User: The target is a gamma-butyrobetaine hydroxylase-like N-terminal domain-containing protein from Verrucomicrobiota.

Target sequence: MPASLDLADAQVIGSQLAIRWRDGRESYLPLEDLRRHCPCALCQGESTATTAYAPKPKTYSPASFIVRSLQPVGGYALQIVWADGHATGIYPYSYLLSLGEGSAPPPGS

Starting minibinder: DKELRKELDKLFKLQLKKAKIYEEHLKHAKKVGDKKDTLRVYKVILEDAEEYEEFLLIIARKLGDRKMERKIKKEIKKYKKKIKKIAN

Structure prediction before any mutation:
């Protein structure tokens, strides 16, 4: 592993976030997976048993899986702002790499 | 009731874990990013902390657990002061 993990490029292509890492690796992350694995405390804490008590019940709409913006943070992470207004997700580059482990672009994409 | 209390304990432990992670994100943003990036990270983690606090409090109140309610408020107040100081 390189001493630091750095982002060369990140683009939304169809329903995936396509990431090229500076060391040459690539990650292809379905947007639904990114949203469902949002690392913010509320998203990680909410469960079937507790969702009824959430101040904003976790109810996904089509907008929940549309990226409004991608903003790098301090060279360590990517903030993803979703079209449904959810903006608390700060995804460390290592987390993104881990979520994308084993991914590949679909043939003919 | 017993299952919900078990879940509340898990959620409180998650808050403590996320607080440590978010403090490190904020410190890193301050160290290597500019002031604008640091402020943006601060606002994001503050919003997350406040939403999560309300989540925990709703459950604690449902359980009638006033001791846990006070503990949640105290811990999150301490956390919010800490991240504000780091972001300054």
């Amino acid at each position: 592993m390189p001493a630091s993990l750095d982002l060369a490029d990140a683009q939304v292509i169809g329903s995936q976030l396509a990431i090229r890492w500076r060391d040459g690796r690539e990650s292809y992350l379905p947007l639904e997976d990114l949203r469902r694995h949002c690392p913010c405390a509320l998203c990680q804490g909410e469960s079937t048993a507790t969702t009824a008590y959430a101040p904003k019940p976790k109810t996904y709409s089509p907008a929940s899986f549309i990226v409004r913006s991608l903003q790098p943070v301090g060279g360590y992470a990517l903030q993803i702002v979703w079209a449904d207004g959810h903006a608390t997700g700060i995804y460390p580059y290592s987390y993104l790499l881990s979520l994308g482990e084993g991914s590949a672009p679909p043939p003919g994409s | 009731d017993k299952e919900l209390r078990k879940e509340l304990d898990k959620l409180f432990k998650l808050q403590l874990k996320k607080a440590k992670i978010y403090e490190e994100h904020l410190k890193h943003a301050k160290k290597v990013g500019d002031k604008k990036d640091t402020l943006r990270v601060y606002k994001v983690i503050l919003e997350d902390a406040e939403e999560y606090e309300e989540f925990l409090l709703i459950i604690a109140r449902k359980l009638g657990d006033r001791k846990m309610e006070r503990k949640i408020k105290k811990e999150i107040k301490k956390y919010k002061k800490k991240i504000k100081k780091i972001a300054n």

Model: Every structure and outcome here reflects a computed prediction of the interface, not a laboratory measurement.

User: The first mutant is F55W/I58L, in binder helix 2. F55 lies against target L42, G45, E46, T50, Y53, A54 and P55, and I58 against target Y53. What happens?

Model: Predicted affinity falls, and the binder cannot be placed reliably. Tryptophan may be too bulky for the space phenylalanine fills, though I58L could contribute. The starting design remains the template, the best design so far, on which each mutant is built.

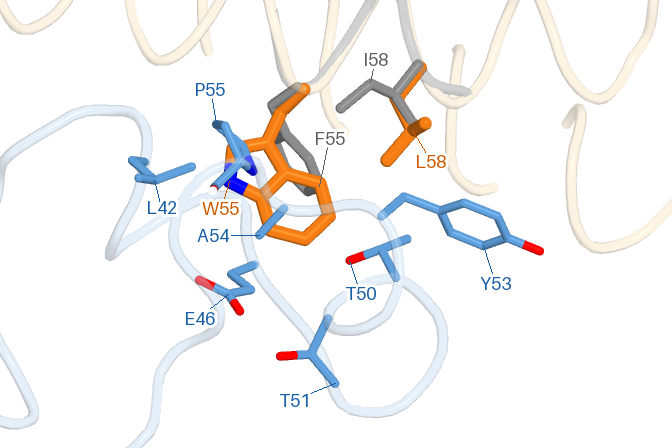
F55W/I58L is overlaid on the template's pose near target L42, Y53 and P55, with old side chains gray, new ones orange and target residues blue. In every panel, a dashed line is a polar contact in that particular model; the text follows the consensus of the predictions, so the two can differ.

User: What about Y52F/F55D? Binder Y52 touches target A41 and L42, a helical turn from the broad contact made by F55.

Model: Predicted binding is weaker, with no dependable pose. Aspartate probably suits position 55 poorly, putting a short, charged group near target L42 and acidic E46. The effect of losing the tyrosine hydroxyl cannot be separated out.

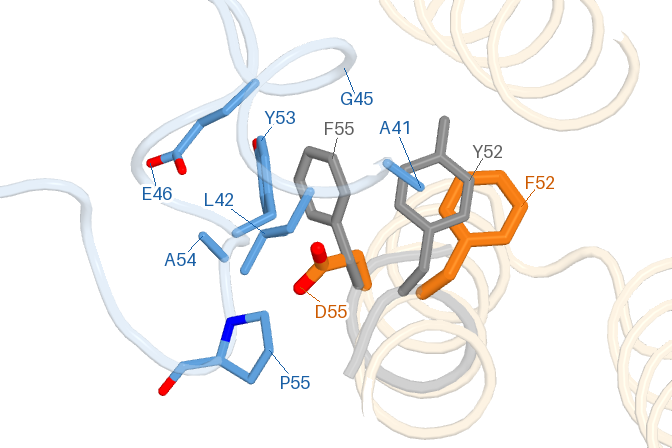
Y52F/F55D is overlaid on the template's pose beside target A41, L42 and E46.

User: Next is R40E/D48L, also in helix 2. R40 hydrogen-bonds to target Q71 and the P72 backbone. D48 sits against target C40, A41 and T88, bonding to the A41 backbone.

Model: The pair is predicted to weaken binding, and the docking becomes uncertain. Both replacements plausibly remove hydrogen bonds: glutamate cannot donate them as arginine does, and leucine's side chain cannot accept them.

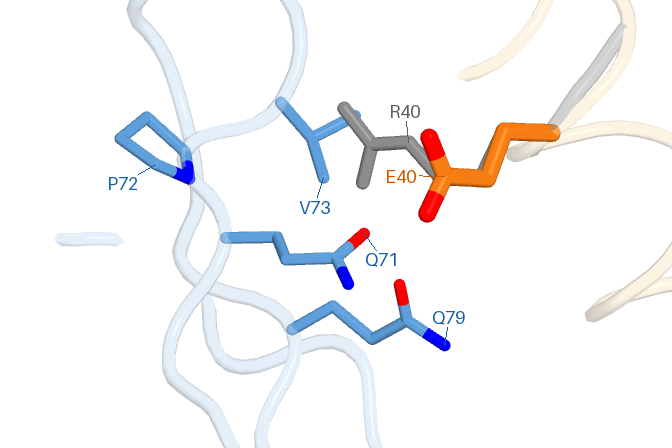
R40E is superimposed on the template's pose near target Q71, P72 and Q79.

User: And R40Y/F55D, replacing the arginine at target Q71 and P72 along with the phenylalanine at target L42 and P55?

Model: Predicted affinity falls, leaving no trustworthy contacts to inspect. Losing the ring at 55 may again be costly, and a rigid tyrosine may not reproduce arginine's bonding.

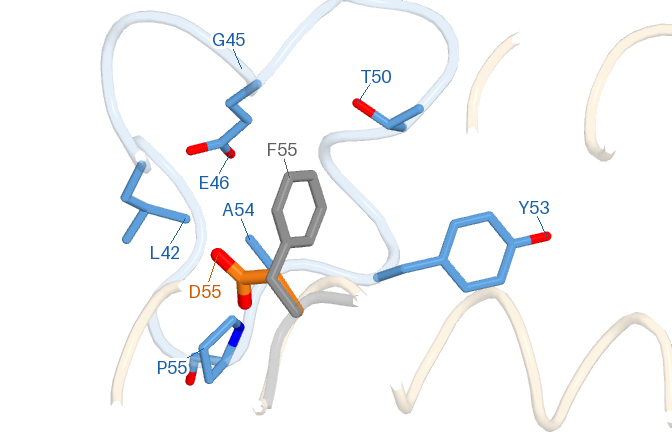
F55D is laid onto the template's pose among target L42, E46 and P55.

User: How does H25N/D48E fare? H25, in binder helix 1, only grazes target I90 and P92, while D48 bonds to the target A41 backbone.

Model: Binding is predicted to be weaker, and no clear arrangement emerges. Glutamate keeps the charge, but its extra carbon may push the carboxylate past its backbone partner. H25N may share the blame.

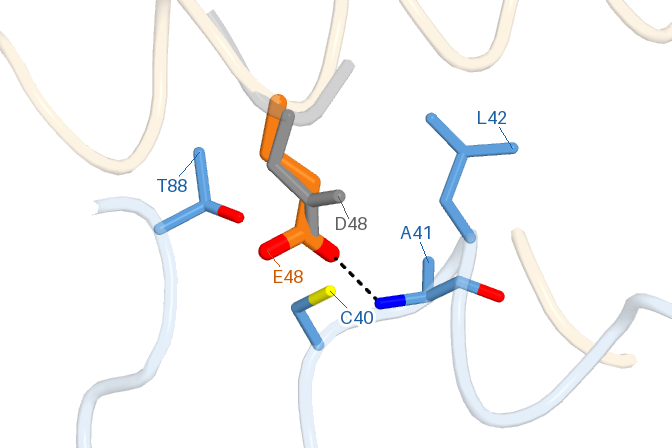
D48E is shown with target C40, A41, L42 and T88.

User: Consider K18H/I59L. In helix 1, K18 bonds to the target P39 backbone and touches A41. In helix 2, I59 rests on target T50 and Y53.

Model: Predicted affinity rises sharply, and this mutant becomes the template. H18 bonds to the backbones of target P39 and A41 and lies against C40 and A41, while L59 meets target Y53, A54 and P55. Binder E7 gains hydrogen bonds to target T50, although binder E51 loses its salt bridge to target K56. A rigid polar ring may fit position 18 better than flexible lysine, but neither replacement can be credited alone.

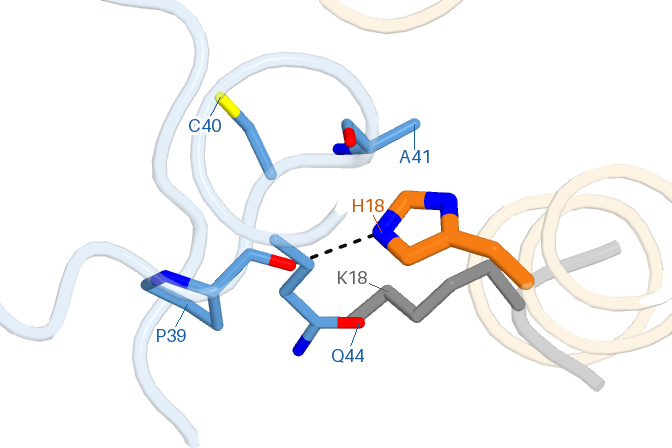
K18H appears beside target P39, C40 and A41.

User: On that template, what does E7D/Y52W do? E7, in helix 1, touches target A49 and T51 and bonds to the side chain and backbone of T50. Binder Y52 contacts target A41, L42 and G45.

Model: It is predicted to weaken binding greatly, and the binder has no settled position. Aspartate may fall short of the target loop, while tryptophan may crowd the target helix.

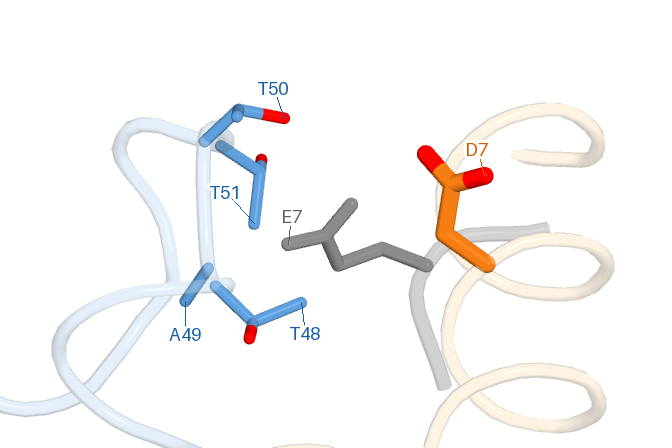
E7D is overlaid on the template's pose near target A49, T50 and T51.

User: E7H/D48A changes that same glutamate at target T50, plus D48, which now bonds to the backbones of target A41 and L42. What follows?

Model: Predicted binding is weaker. H7 touches target A49 and Y53 without bonding to T50, and A48 retains only target T88. Binder H18 also loses its bond to target A41. The binder still docks, so the loss probably reflects missing hydrogen bonds more than crowding.

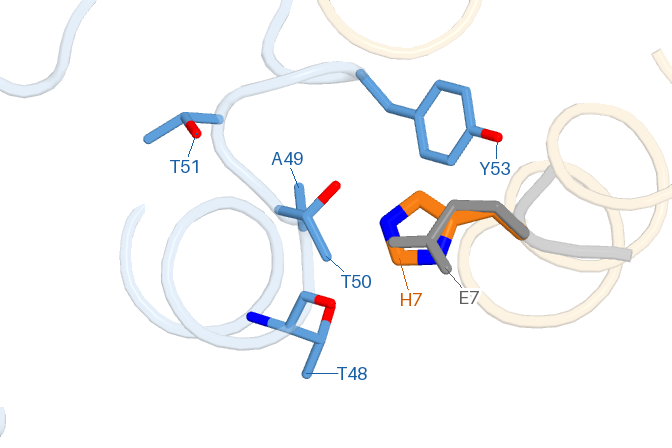
E7H is drawn with target A49, T50 and Y53.

User: What of R40Q/D48T? R40 now bonds to target Q71, Q79 and the P72 backbone, and D48 to the target backbone at A41 and L42.

Model: Predicted affinity falls steeply, without a reliable pose. Polarity alone seems insufficient: glutamine lacks arginine's reach and array of donors, and threonine's hydroxyl is a poor substitute for a carboxylate.

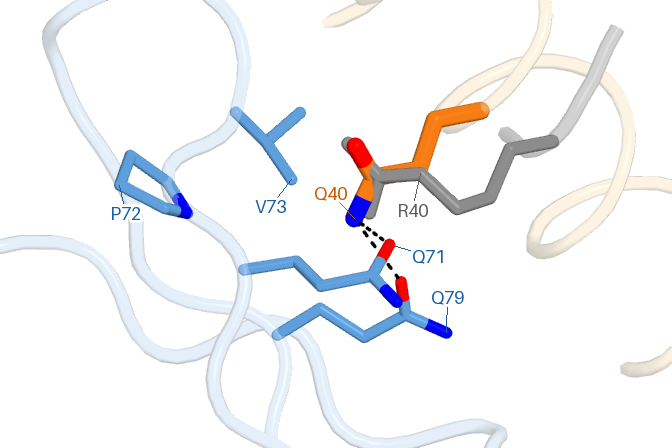
R40Q is shown near target Q71, P72 and Q79.

User: And L14M/I58L? L14, in helix 1, leans on target Q44, and I58 now rests on target P55.

Model: Predicted affinity is essentially unchanged, so the template stays. M14 keeps target Q44 and adds T48, and L58 keeps target P55. Binder R40 loses its bond to target Q71, as does D48 to target L42. Both replaced positions appear to tolerate a similar hydrophobic side chain, though opposing effects could be cancelling.

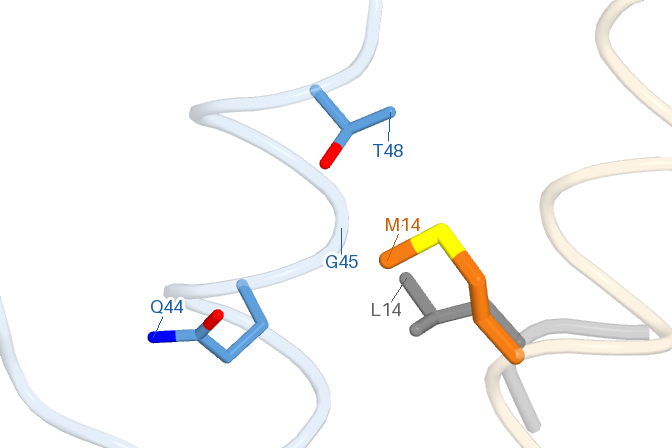
L14M appears with target Q44, G45 and T48.

User: What does L11M do alone? This helix 1 leucine sits against target G45 and T48.

Model: The replacement is predicted to weaken binding. Methionine reaches the same residues, but binder E7 loses a hydrogen bond to target T50 and its contact with T51, and binder K62 leaves target Y53. Leucine's shape may help seat the neighboring target loop.

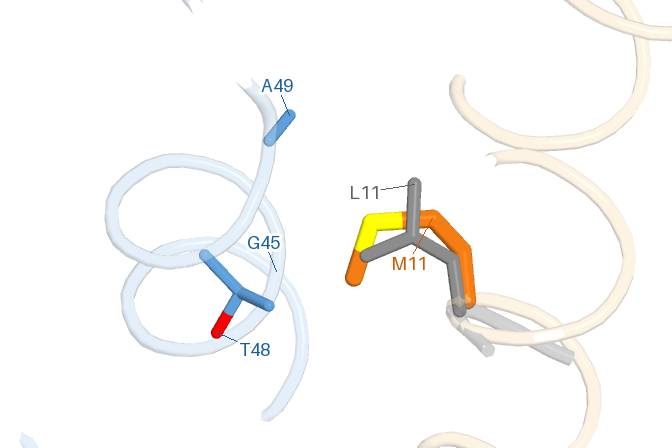
L11M is drawn beside target G45, T48 and A49.

User: Next comes K10Y/D48E. K10, in helix 1, touches target T48, and D48 holds the target backbone at A41 and L42.

Model: Predicted binding is much weaker, and the complex is poorly defined. D48E has now fared badly with different partner replacements, suggesting that length matters at 48, although K10Y is not cleared.

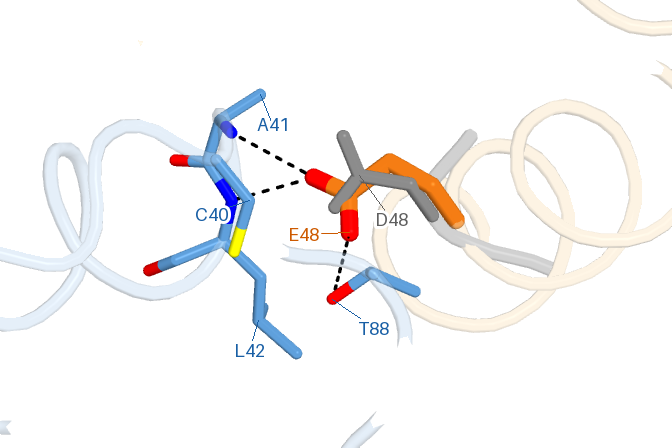
D48E is seen against target C40, A41, L42 and T88.

User: How about L14N/F55V? L14 contacts target Q44, and F55 now covers target L42, G45, E46 and P55.

Model: Here predicted affinity falls. N14 hardly reaches the target, V55 touches only target T50, and binder E7 loses its bonds to that threonine. Valine is probably too small to cover the ring's patch, and asparagine may give up useful nonpolar contact.

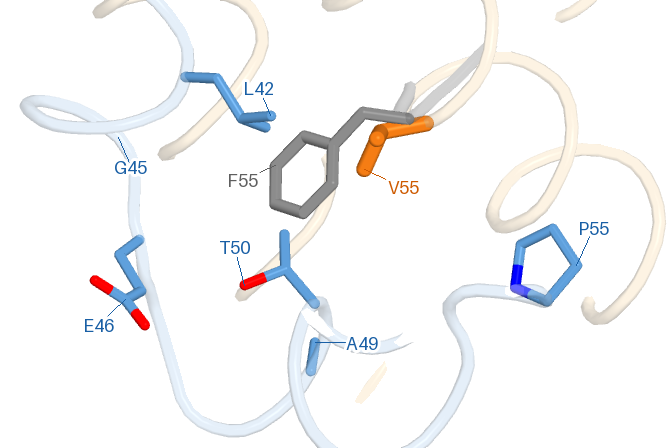
F55V is shown among target L42, E46, T50 and P55.

User: Take L11F/V41A. L11 lies against target G45 and T48, and V41, in helix 2, against target V73.

Model: A large fall in affinity is predicted. F11 keeps target G45 but trades T48 for A49, while binder A41 merely brushes target V73, Y76 and I90. Binder H25 loses a hydrogen bond to target Y76. Extra bulk at one site and a gap at the other may shift the binder.

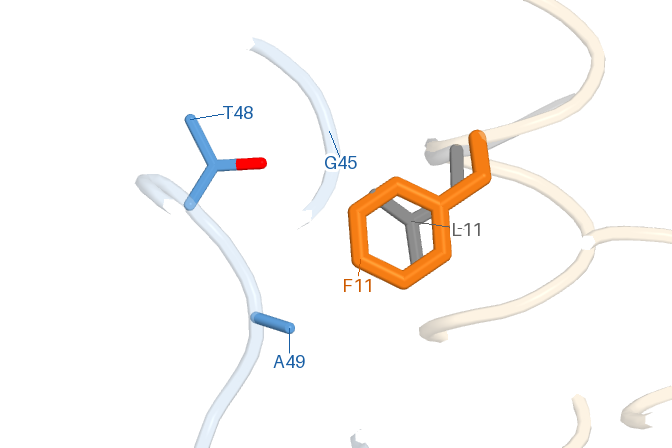
L11F appears near target G45, T48 and A49.

User: What happens with H18Q/F55V? H18 bonds to the target backbone at P39 and A41, and F55 spans the patch between target L42 and P55.

Model: Together they are predicted to weaken binding severely, and no credible placement remains. Glutamine can form hydrogen bonds but has no ring, so the mutant probably sacrifices flat packing surfaces on both helices.

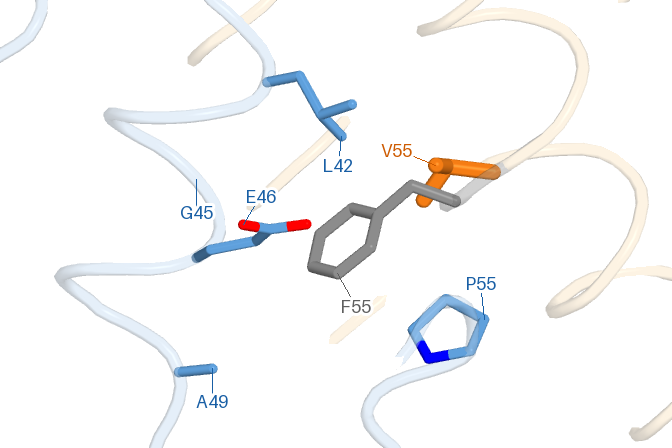
F55V is drawn with target L42, G45, E46 and P55.

User: And D48W/E51M? D48 nestles against target C40, A41 and T88, while E51, a turn along helix 2, touches target L42.

Model: Predicted binding is far weaker, with the pose too uncertain to read. Tryptophan likely overfills the aspartate's site and cannot accept its backbone bonds. What E51M contributes is unclear.

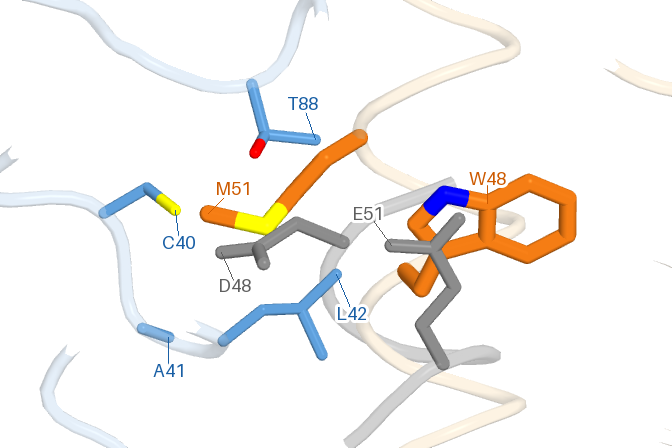
D48W/E51M is shown beside target C40, A41, L42 and T88.

User: L14Y/F55R replaces the leucine at target Q44 and the phenylalanine over target L42, G45, E46 and P55. How does it compare?

Model: Its predicted affinity falls. Y14 touches target Q44 and G45, but R55 keeps only target E46, and binder H28 loses its bond to the target G74 backbone. Placing a positive charge near that glutamate apparently does not repay the lost packing, though L14Y may also matter.

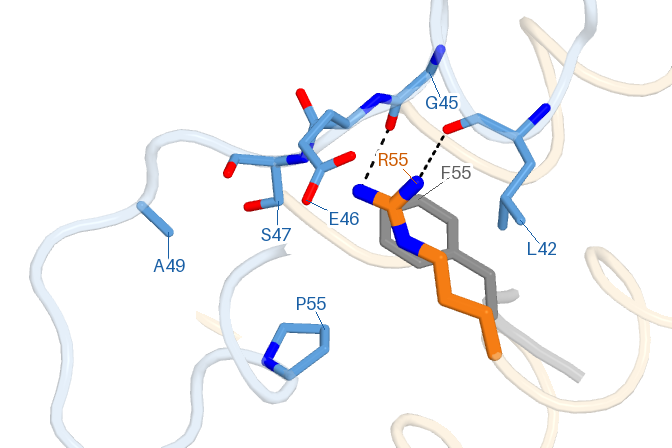
F55R appears among target L42, E46 and P55.

User: What about H18Y alone? H18 lies against target C40 and A41 and bonds to the P39 and A41 backbones.

Model: Predicted binding is much stronger, making this the template. Y18 keeps the bond to target P39 and lies across P39, C40 and A41. Its bond to A41 is gone, as are bonds from binder E7 to the target T50 side chain and binder Y22 to the target T88 backbone. Broader aromatic packing, particularly against proline, probably outweighs those losses.

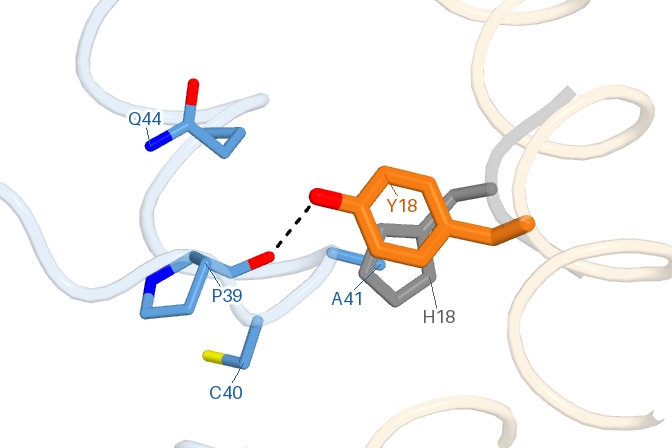
H18Y is drawn against target P39, C40 and A41.

User: And D1N/R5E? D1, at the binder's tip, only skims target Y53, and R5, in helix 1, makes no consistent target contact.

Model: The pair is predicted to strengthen binding and is carried forward. Neither new residue touches the target steadily, yet binder E7 regains its bond to the target T50 side chain and binder L11 adds target A49. Direct contacts do not explain the gain; the altered charges might affect how helix 1 sits.

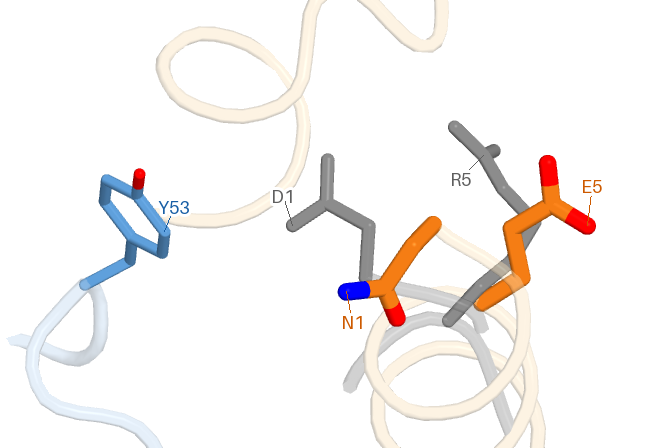
D1N/R5E is shown with target Y53.

User: Which design comes out best, and what does this target want?

Model: The best carries D1N/R5E/K18Y/I59L, with far stronger predicted binding than the start.

Final sequence: NKELEKELDKLFKLQLKYAKIYEEHLKHAKKVGDKKDTLRVYKVILEDAEEYEEFLLILARKLGDRKMERKIKKEIKKYKKKIKKIAN

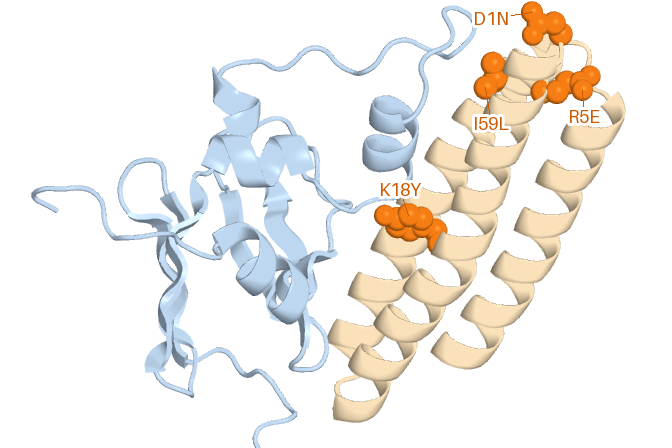
The final complex shows the target in pale blue and the binder in pale orange, with side chains that differ from the start as orange spheres.

On helix 1, the predictions favor a hydrogen-bonding aromatic ring at 18, with tyrosine the best tried against target P39, C40 and A41. They also favor leucine at 11, against target G45 and T48. These preferences have the firmest support, since single replacements test them.

Paired replacements suggest the rest. The predictions favor glutamate at 7 to reach target T50, arginine at 40 for target Q71, P72 and Q79, and a short aspartate at 48 for the target A41 and L42 backbone. Phenylalanine is preferred at 55, across target L42, G45, E46 and P55, with thinner evidence for keeping binder V41 and Y52. Binder positions 14 and 58 seem to accept similar hydrophobic residues, while N1, E5 and L59 accompany predicted gains without being isolated.

The predictions argue against lengthening or neutralizing binder D48, shortening E7 or R40, enlarging L11, and replacing F55 with a small, charged or bulkier side chain.